# Nanobody variants against UPF0102 protein C0622_09675

The target is UPF0102 protein C0622_09675 from Desulfuromonadaceae.

Target sequence: MEPAITVKRSPVSVRPPCIVKPLLVCGNIWSVAVTDERLALGAWGEEQAVHYLEKLGMKILERNYRTPVGEIDIVARQRKLLVFVEVKTRRSNAFGTPQEAVGPRKQQQIIRTAQWYLQNLGETRLQPRFDVVAVLGRGNGAAEITHLVDAFSL

Starting nanobody, numbered sequentially along the chain: QVQLQESGGGLVQAGGSLRLSCTTSGFTVSYWGMSWFRQAPGEEREFVGEILAIDDRTRYADSVKGRFTISRDNAKNTFYLQMNSLKTEDTAVYYCARLQIHRPGDYNPEYYDPWGQGTQVTVSS

Every structure is modelled, and every outcome is a prediction drawn from a computed interface score rather than a measurement.

## 1. H102N

The first change replaces His102 in the binder's CDR3, which packs against and hydrogen-bonds to target Tyr52 while pairing backbones with target His147. The variant is far inferior by the score, so the starting design remains the incumbent. No reliable pose emerges; asparagine may be too short to engage Tyr52 as the histidine ring does.

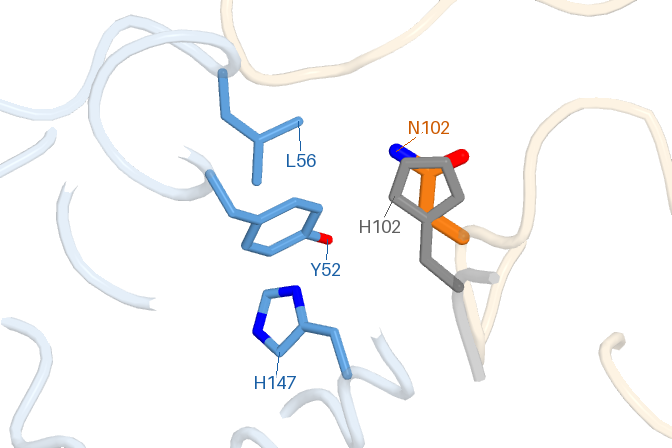
H102N is laid onto the earlier design's pose, with the old side chain gray, the new one orange and target Tyr52, Leu56 and His147 blue. The close-ups each come from a single predicted structure, whose polar contacts are dashed; the text follows the consensus of the predictions, so the two can differ.

## 2. Q100R

Gln100 in CDR3 hydrogen-bonds to the backbone of target Val149 through both its main chain and its side chain. Arginine here is superior by the score and is carried forward. It keeps those bonds and also reaches the backbone of target Asp150, probably because it is longer and richer in hydrogen-bond donors. Binder Tyr31 also gains a bond to the backbone of target Lys80.

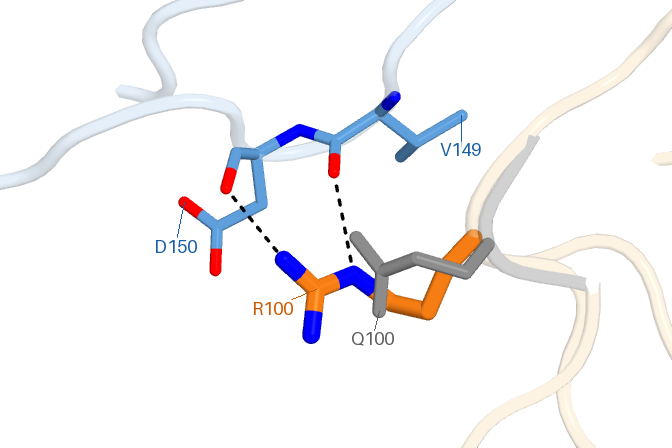
Q100R is shown with target Val149 and Asp150.

## 3. R100G

Glycine removes the binder side chain that bonds to the backbone of target Val149 and Asp150. By the score, the result is far inferior to the incumbent, and Arg100 stays. The variant cannot be placed with confidence. Lost hydrogen bonds and a more flexible CDR3 are both plausible causes.

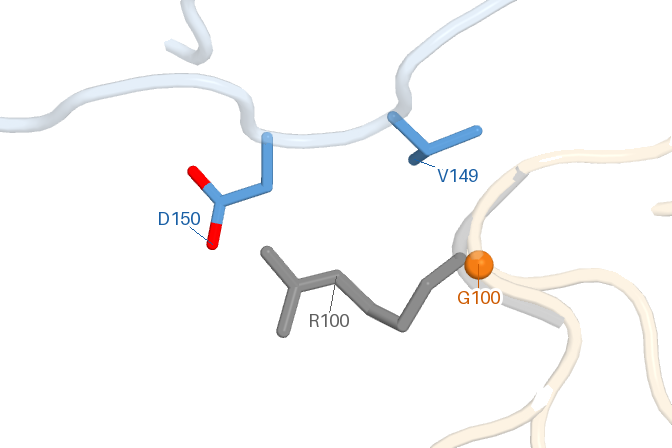
R100G is overlaid on the earlier pose beside target Val149 and Asp150.

## 4. R103L

Arg103 in CDR3 forms a salt bridge with target Glu144 and both packs against and hydrogen-bonds to target Thr146. Changing it to leucine gives a design far inferior by the score. The binding mode is uncertain, but a hydrocarbon side chain seems poorly suited to this polar, acidic patch.

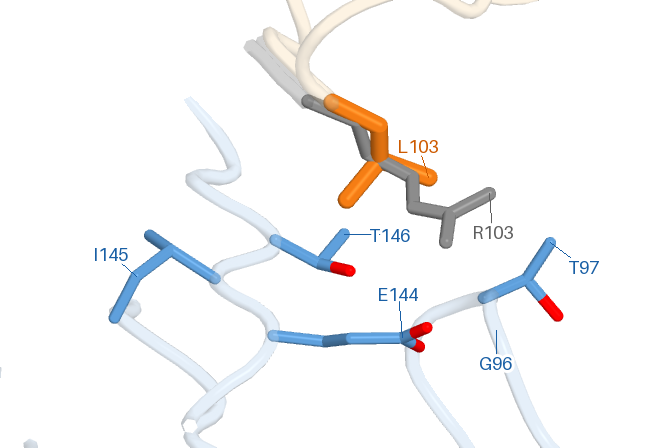
R103L is placed on the earlier pose near target Thr97, Glu144 and Thr146.

## 5. R103Q

This step puts glutamine in place of binder Arg103, the partner of target Glu144 and Thr146. It too is far inferior by the score, leaving the incumbent in place. Again there is no dependable pose. Since glutamine is polar but neutral, hydrogen-bonding ability alone appears insufficient here.

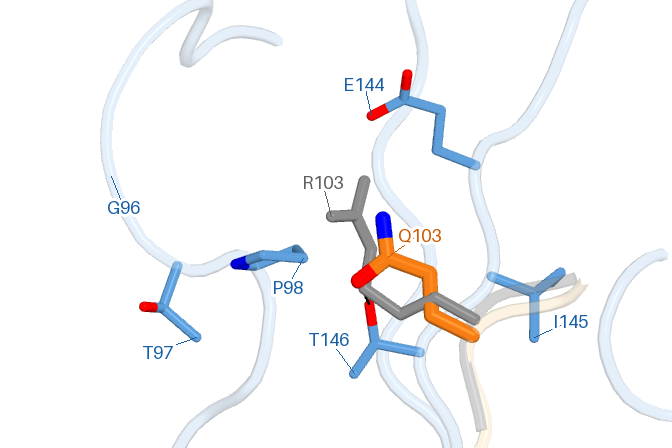
R103Q appears with target Thr97, Glu144, Ile145 and Thr146.

## 6. Y31D

Tyr31 in CDR1 rests against target Arg79 and Leu81, hydrogen-bonds to the Lys80 backbone and uses its own backbone to bond to Arg129. The aspartate variant is superior by the score and becomes the incumbent.

Asp31 keeps the Leu81 and Arg129 contacts, gives up the others and adds a backbone bond to target Gln78. Binder Ile54 gains packing with target Met58 and a backbone bond to Arg79, while binder Arg72 comes close to the like charge of Arg79. The gain may reflect this resettling, or the benefit of an acid in basic surroundings.

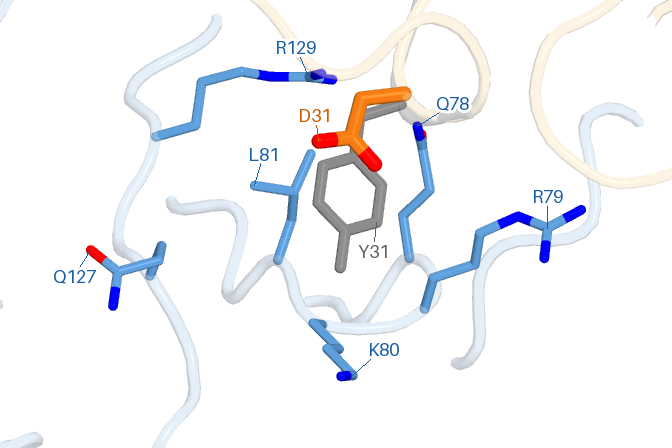
Y31D is shown among target Gln78, Arg79, Lys80, Leu81 and Arg129.

## 7. R103K

Lysine replaces binder Arg103, which still contacts target Glu144 and Thr146. The two designs are about level by the score, and the incumbent keeps arginine. Lys103 lies against Thr146 without the salt bridge or hydrogen bond. Set beside leucine and glutamine, this suggests that a long, positively charged side chain matters more than those particular bonds.

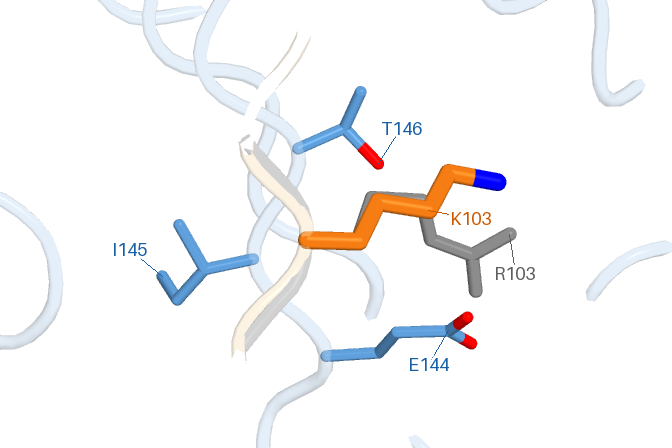
R103K is drawn beside target Glu144, Ile145 and Thr146.

## 8. A53V

Ala53 in CDR2 only grazes target Gln78 and Arg79. Valine at this position proves far inferior by the score and is dropped. It packs against Gln78, but binder Asp31 loses its bond to target Arg129, and binder Ile54 loses its packing with target Met58 and Gln78. The branched side chain probably pushes its neighbours out of position.

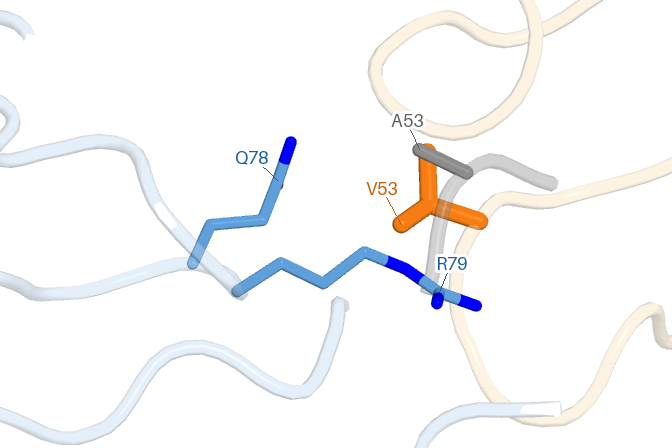
A53V is shown with target Gln78 and Arg79.

## 9. R57Y

Arg57 in CDR2, which hydrogen-bonds to the backbone of target Lys55, becomes tyrosine. The score rates this change inferior, so Arg57 is retained. Tyr57 makes only glancing contact with Lys55, and binder Ile54 loses its backbone bond to target Arg79. The rigid ring likely cannot present a donor where flexible arginine can.

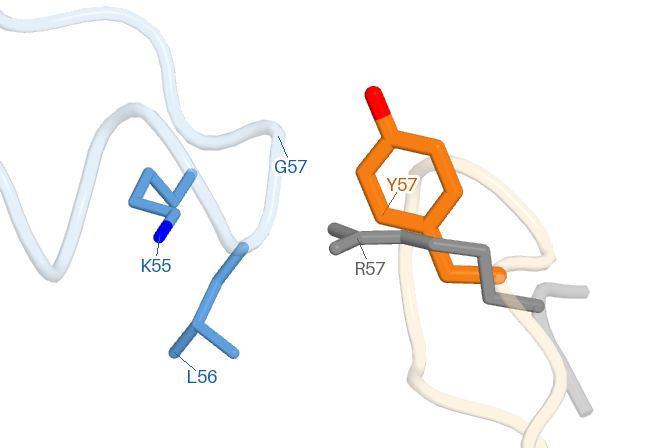
R57Y appears alongside target Lys55, Leu56 and Gly57.

## 10. I54G

Ile54 in CDR2 packs against target Gly57, Met58 and Gln78, and its backbone bonds to target Arg79. With glycine there, the design is superior by the score and takes over as incumbent. Gly54 merely brushes target Leu56, Gln78 and Arg79, so the contacts do not explain the gain. Less bulk or greater backbone freedom may let the neighbouring loops seat better.

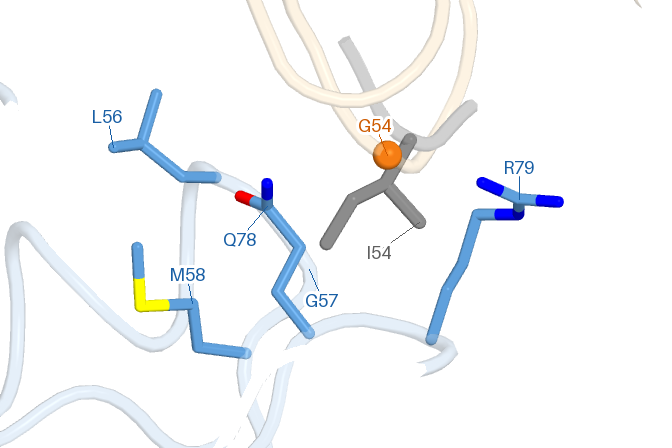
I54G is shown with target Leu56, Gly57, Met58, Gln78 and Arg79.

## 11. D31Y and W32Y

Two CDR1 residues change to tyrosine together. Asp31 touches target Leu81 and bonds through its backbone to Gln78 and Arg129, while Trp32 lies against target Val149 and Asp150. The pair is superior by the score, and both changes are carried forward.

Tyr31 packs against target Gln78, Leu81 and Gln127, bonds to the Lys80 backbone and keeps the Arg129 bond. Tyr32 stays against Val149 and hydrogen-bonds to Asp150, a natural partner for its hydroxyl. Binder Ser30 gains a backbone bond to Gln78, and binder Pro104 leaves target Tyr52. Neither change can be credited alone, particularly as aspartate outranks tyrosine at position 31 in the setting of step 6.

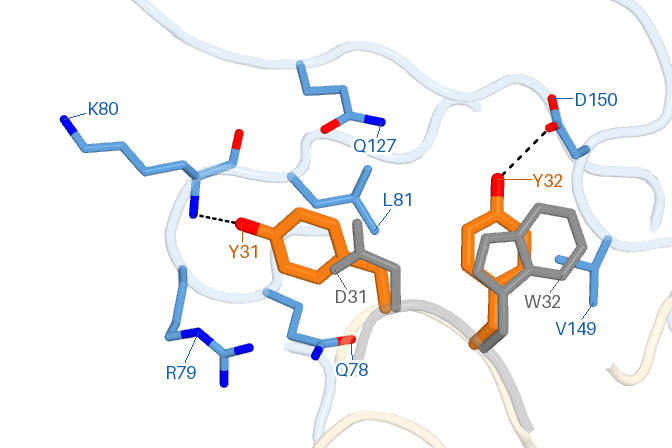
D31Y and W32Y are drawn with target Gln78, Lys80, Leu81, Gln127, Val149 and Asp150.

## 12. Y31W

Tryptophan replaces binder Tyr31, whose side chain meets target Gln78, Leu81, Gln127 and the Lys80 backbone. This variant is inferior by the score and is not kept. Trp31 retains the Leu81 and Gln127 packing and the backbone bond to target Arg129, and binder Gly54 gains a backbone bond to Gln78. Losing the Lys80 bond and the Gln78 packing probably outweighs that addition.

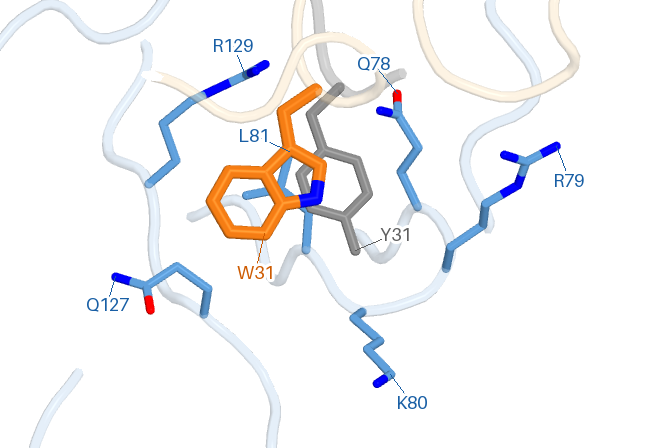
Y31W is shown among target Gln78, Lys80, Leu81, Gln127 and Arg129.

## 13. Y31L

Leucine takes the place of the same binder tyrosine, removing the ring that lies on target Gln78, Leu81 and Gln127. By the score it is far inferior to the incumbent. Leu31 packs against target Arg79 and Leu81 and keeps the Arg129 bond, but the bond to target Lys80 disappears, as does that between binder Ser30 and Gln78. A branched aliphatic group seems a poor match for this largely polar site.

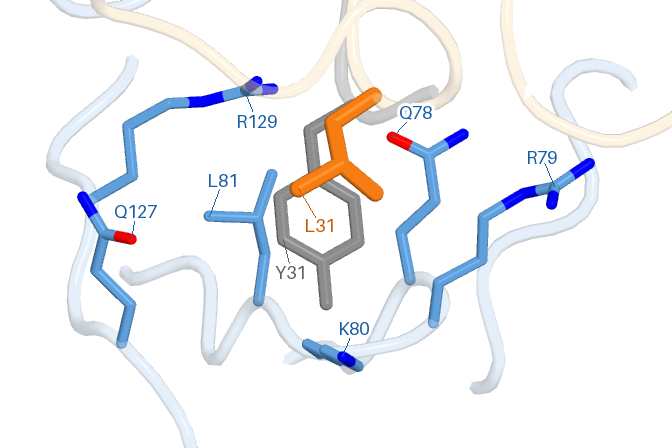
Y31L appears with target Gln78, Arg79, Lys80, Leu81 and Gln127.

## 14. H102T

In CDR3, His102 engages target Tyr52 with its ring and target His147 with its backbone. Threonine there is far inferior by the score, and histidine stays. The backbone pairing survives, but contact with Tyr52 is lost, along with the bond from binder Ser30 to target Gln78. Binder Arg100 gains packing with target Asp150, and binder Arg103 a salt bridge with target Glu100, yet these apparently cannot make up for Tyr52.

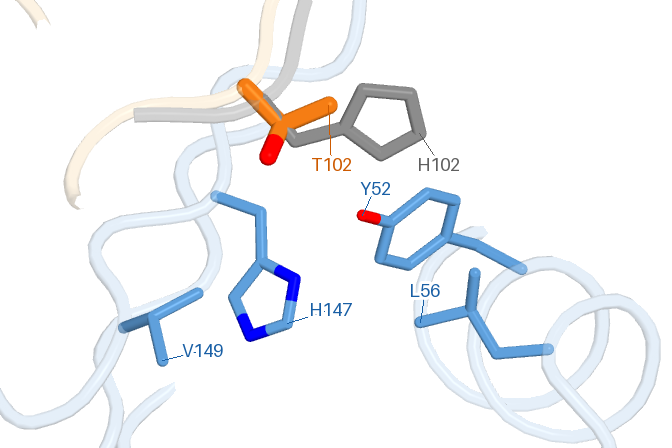
H102T is shown with target Tyr52, Leu56, His147 and Val149.

## 15. Y31G

Glycine strips binder Tyr31 of the side chain that contacts target Gln78, Lys80, Leu81 and Gln127. The outcome is inferior by the score, and the incumbent stands. Gly31 keeps only the backbone bond to target Arg129, and binder Ser30 loses its bond to Gln78. The penalty is smaller than with leucine, suggesting that an empty site costs less than an ill-fitting occupant.

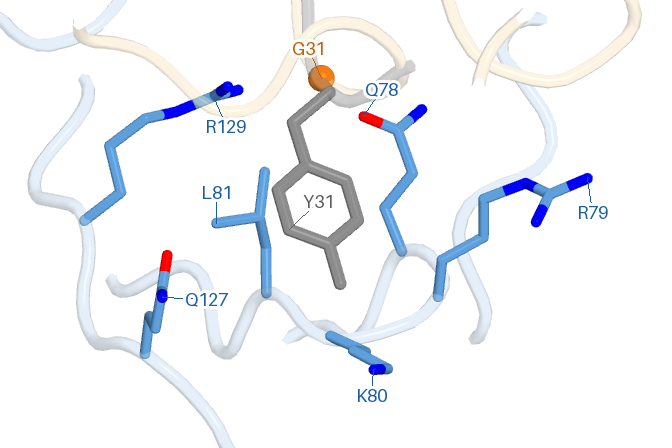
Y31G is drawn amid target Gln78, Lys80, Leu81, Gln127 and Arg129.

## 16. Y31V

Binder Tyr31, packed on target Gln78, Leu81 and Gln127 and bonded to Lys80, now becomes valine. The score ranks the variant far inferior, so tyrosine remains. Val31 touches target Gln78, Arg79 and Leu81 and keeps the Arg129 bond, but misses Lys80 and Gln127; binder Ser30 again loses its Gln78 bond and now presses against Arg79. As with leucine, branching near the backbone may shift CDR1 unfavourably.

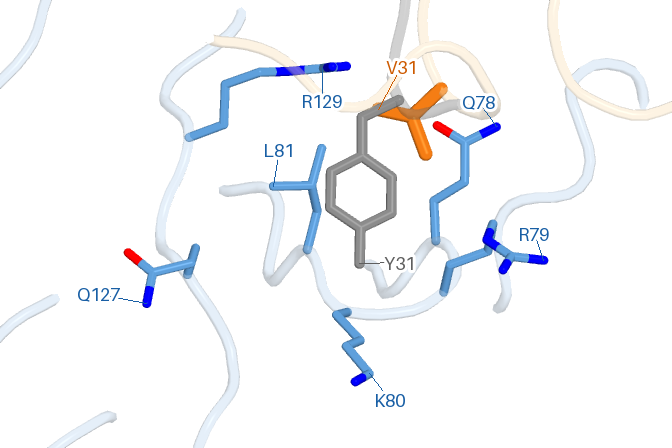
Y31V is shown beside target Gln78, Arg79, Leu81 and Arg129.

## 17. H102R

Arginine replaces binder His102, the partner of target Tyr52 and His147. The change is inferior by the score and is not adopted. Arg102 preserves the hydrogen bonds to both residues but does not pack against Tyr52. Keeping the Tyr52 bond may explain why it costs less than asparagine or threonine, while the missing packing may explain why it trails histidine.

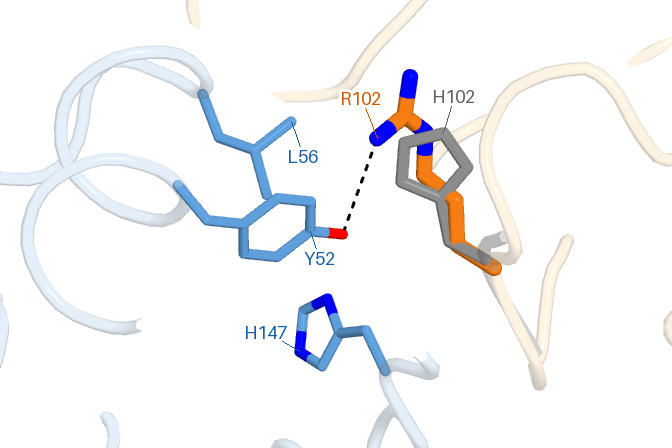
H102R appears with target Tyr52, Leu56 and His147.

## The best design and what the target wants

The incumbent from step 11 is the best overall and is far superior to the start by the score. It carries W32Y, I54G and Q100R, with position 31 back at tyrosine, and its interface is predicted with confidence.

Final sequence: QVQLQESGGGLVQAGGSLRLSCTTSGFTVSYYGMSWFRQAPGEEREFVGEILAGDDRTRYADSVKGRFTISRDNAKNTFYLQMNSLKTEDTAVYYCARLRIHRPGDYNPEYYDPWGQGTQVTVSS

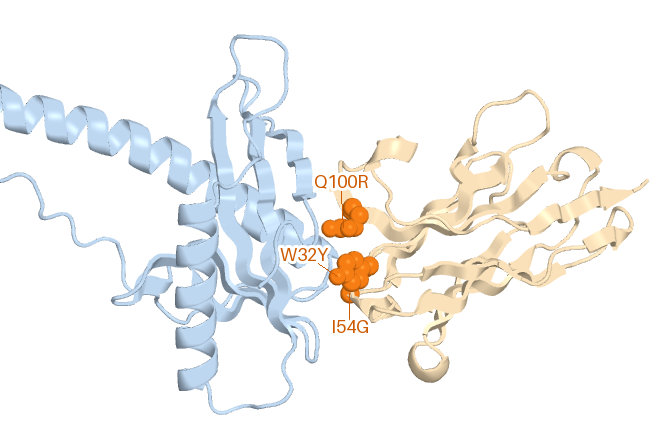
The final complex has the target in pale blue and the binder in pale orange, with side chains that differ from the start as orange spheres.

The predictions favor an interface carried by CDR3 and CDR1. In CDR3, they favor backbone pairing with target His147 and Val149, an arginine at 100 that reaches the target backbone at Val149 and Asp150, and a histidine at 102 that both packs against and bonds to target Tyr52. Position 103, near target Glu144 and Thr146, does best with a long positive side chain, either arginine or lysine.

In CDR1, the favored combination is Tyr31 against target Gln78, Lys80, Leu81 and Gln127, and Tyr32 against target Val149 and Asp150, with binder Ser30 bonding to target Gln78 and Arg79. The preference at 31 may depend on its neighbours, since aspartate ranks higher when the binder has Trp32 and Ile54. CDR2 fares best with small residues at 53 and 54, and with arginine rather than tyrosine at 57.

Predicted binding suffers most from leucine or valine at 31, valine at 53, glycine at 100, short polar residues at 102 and neutral residues at 103.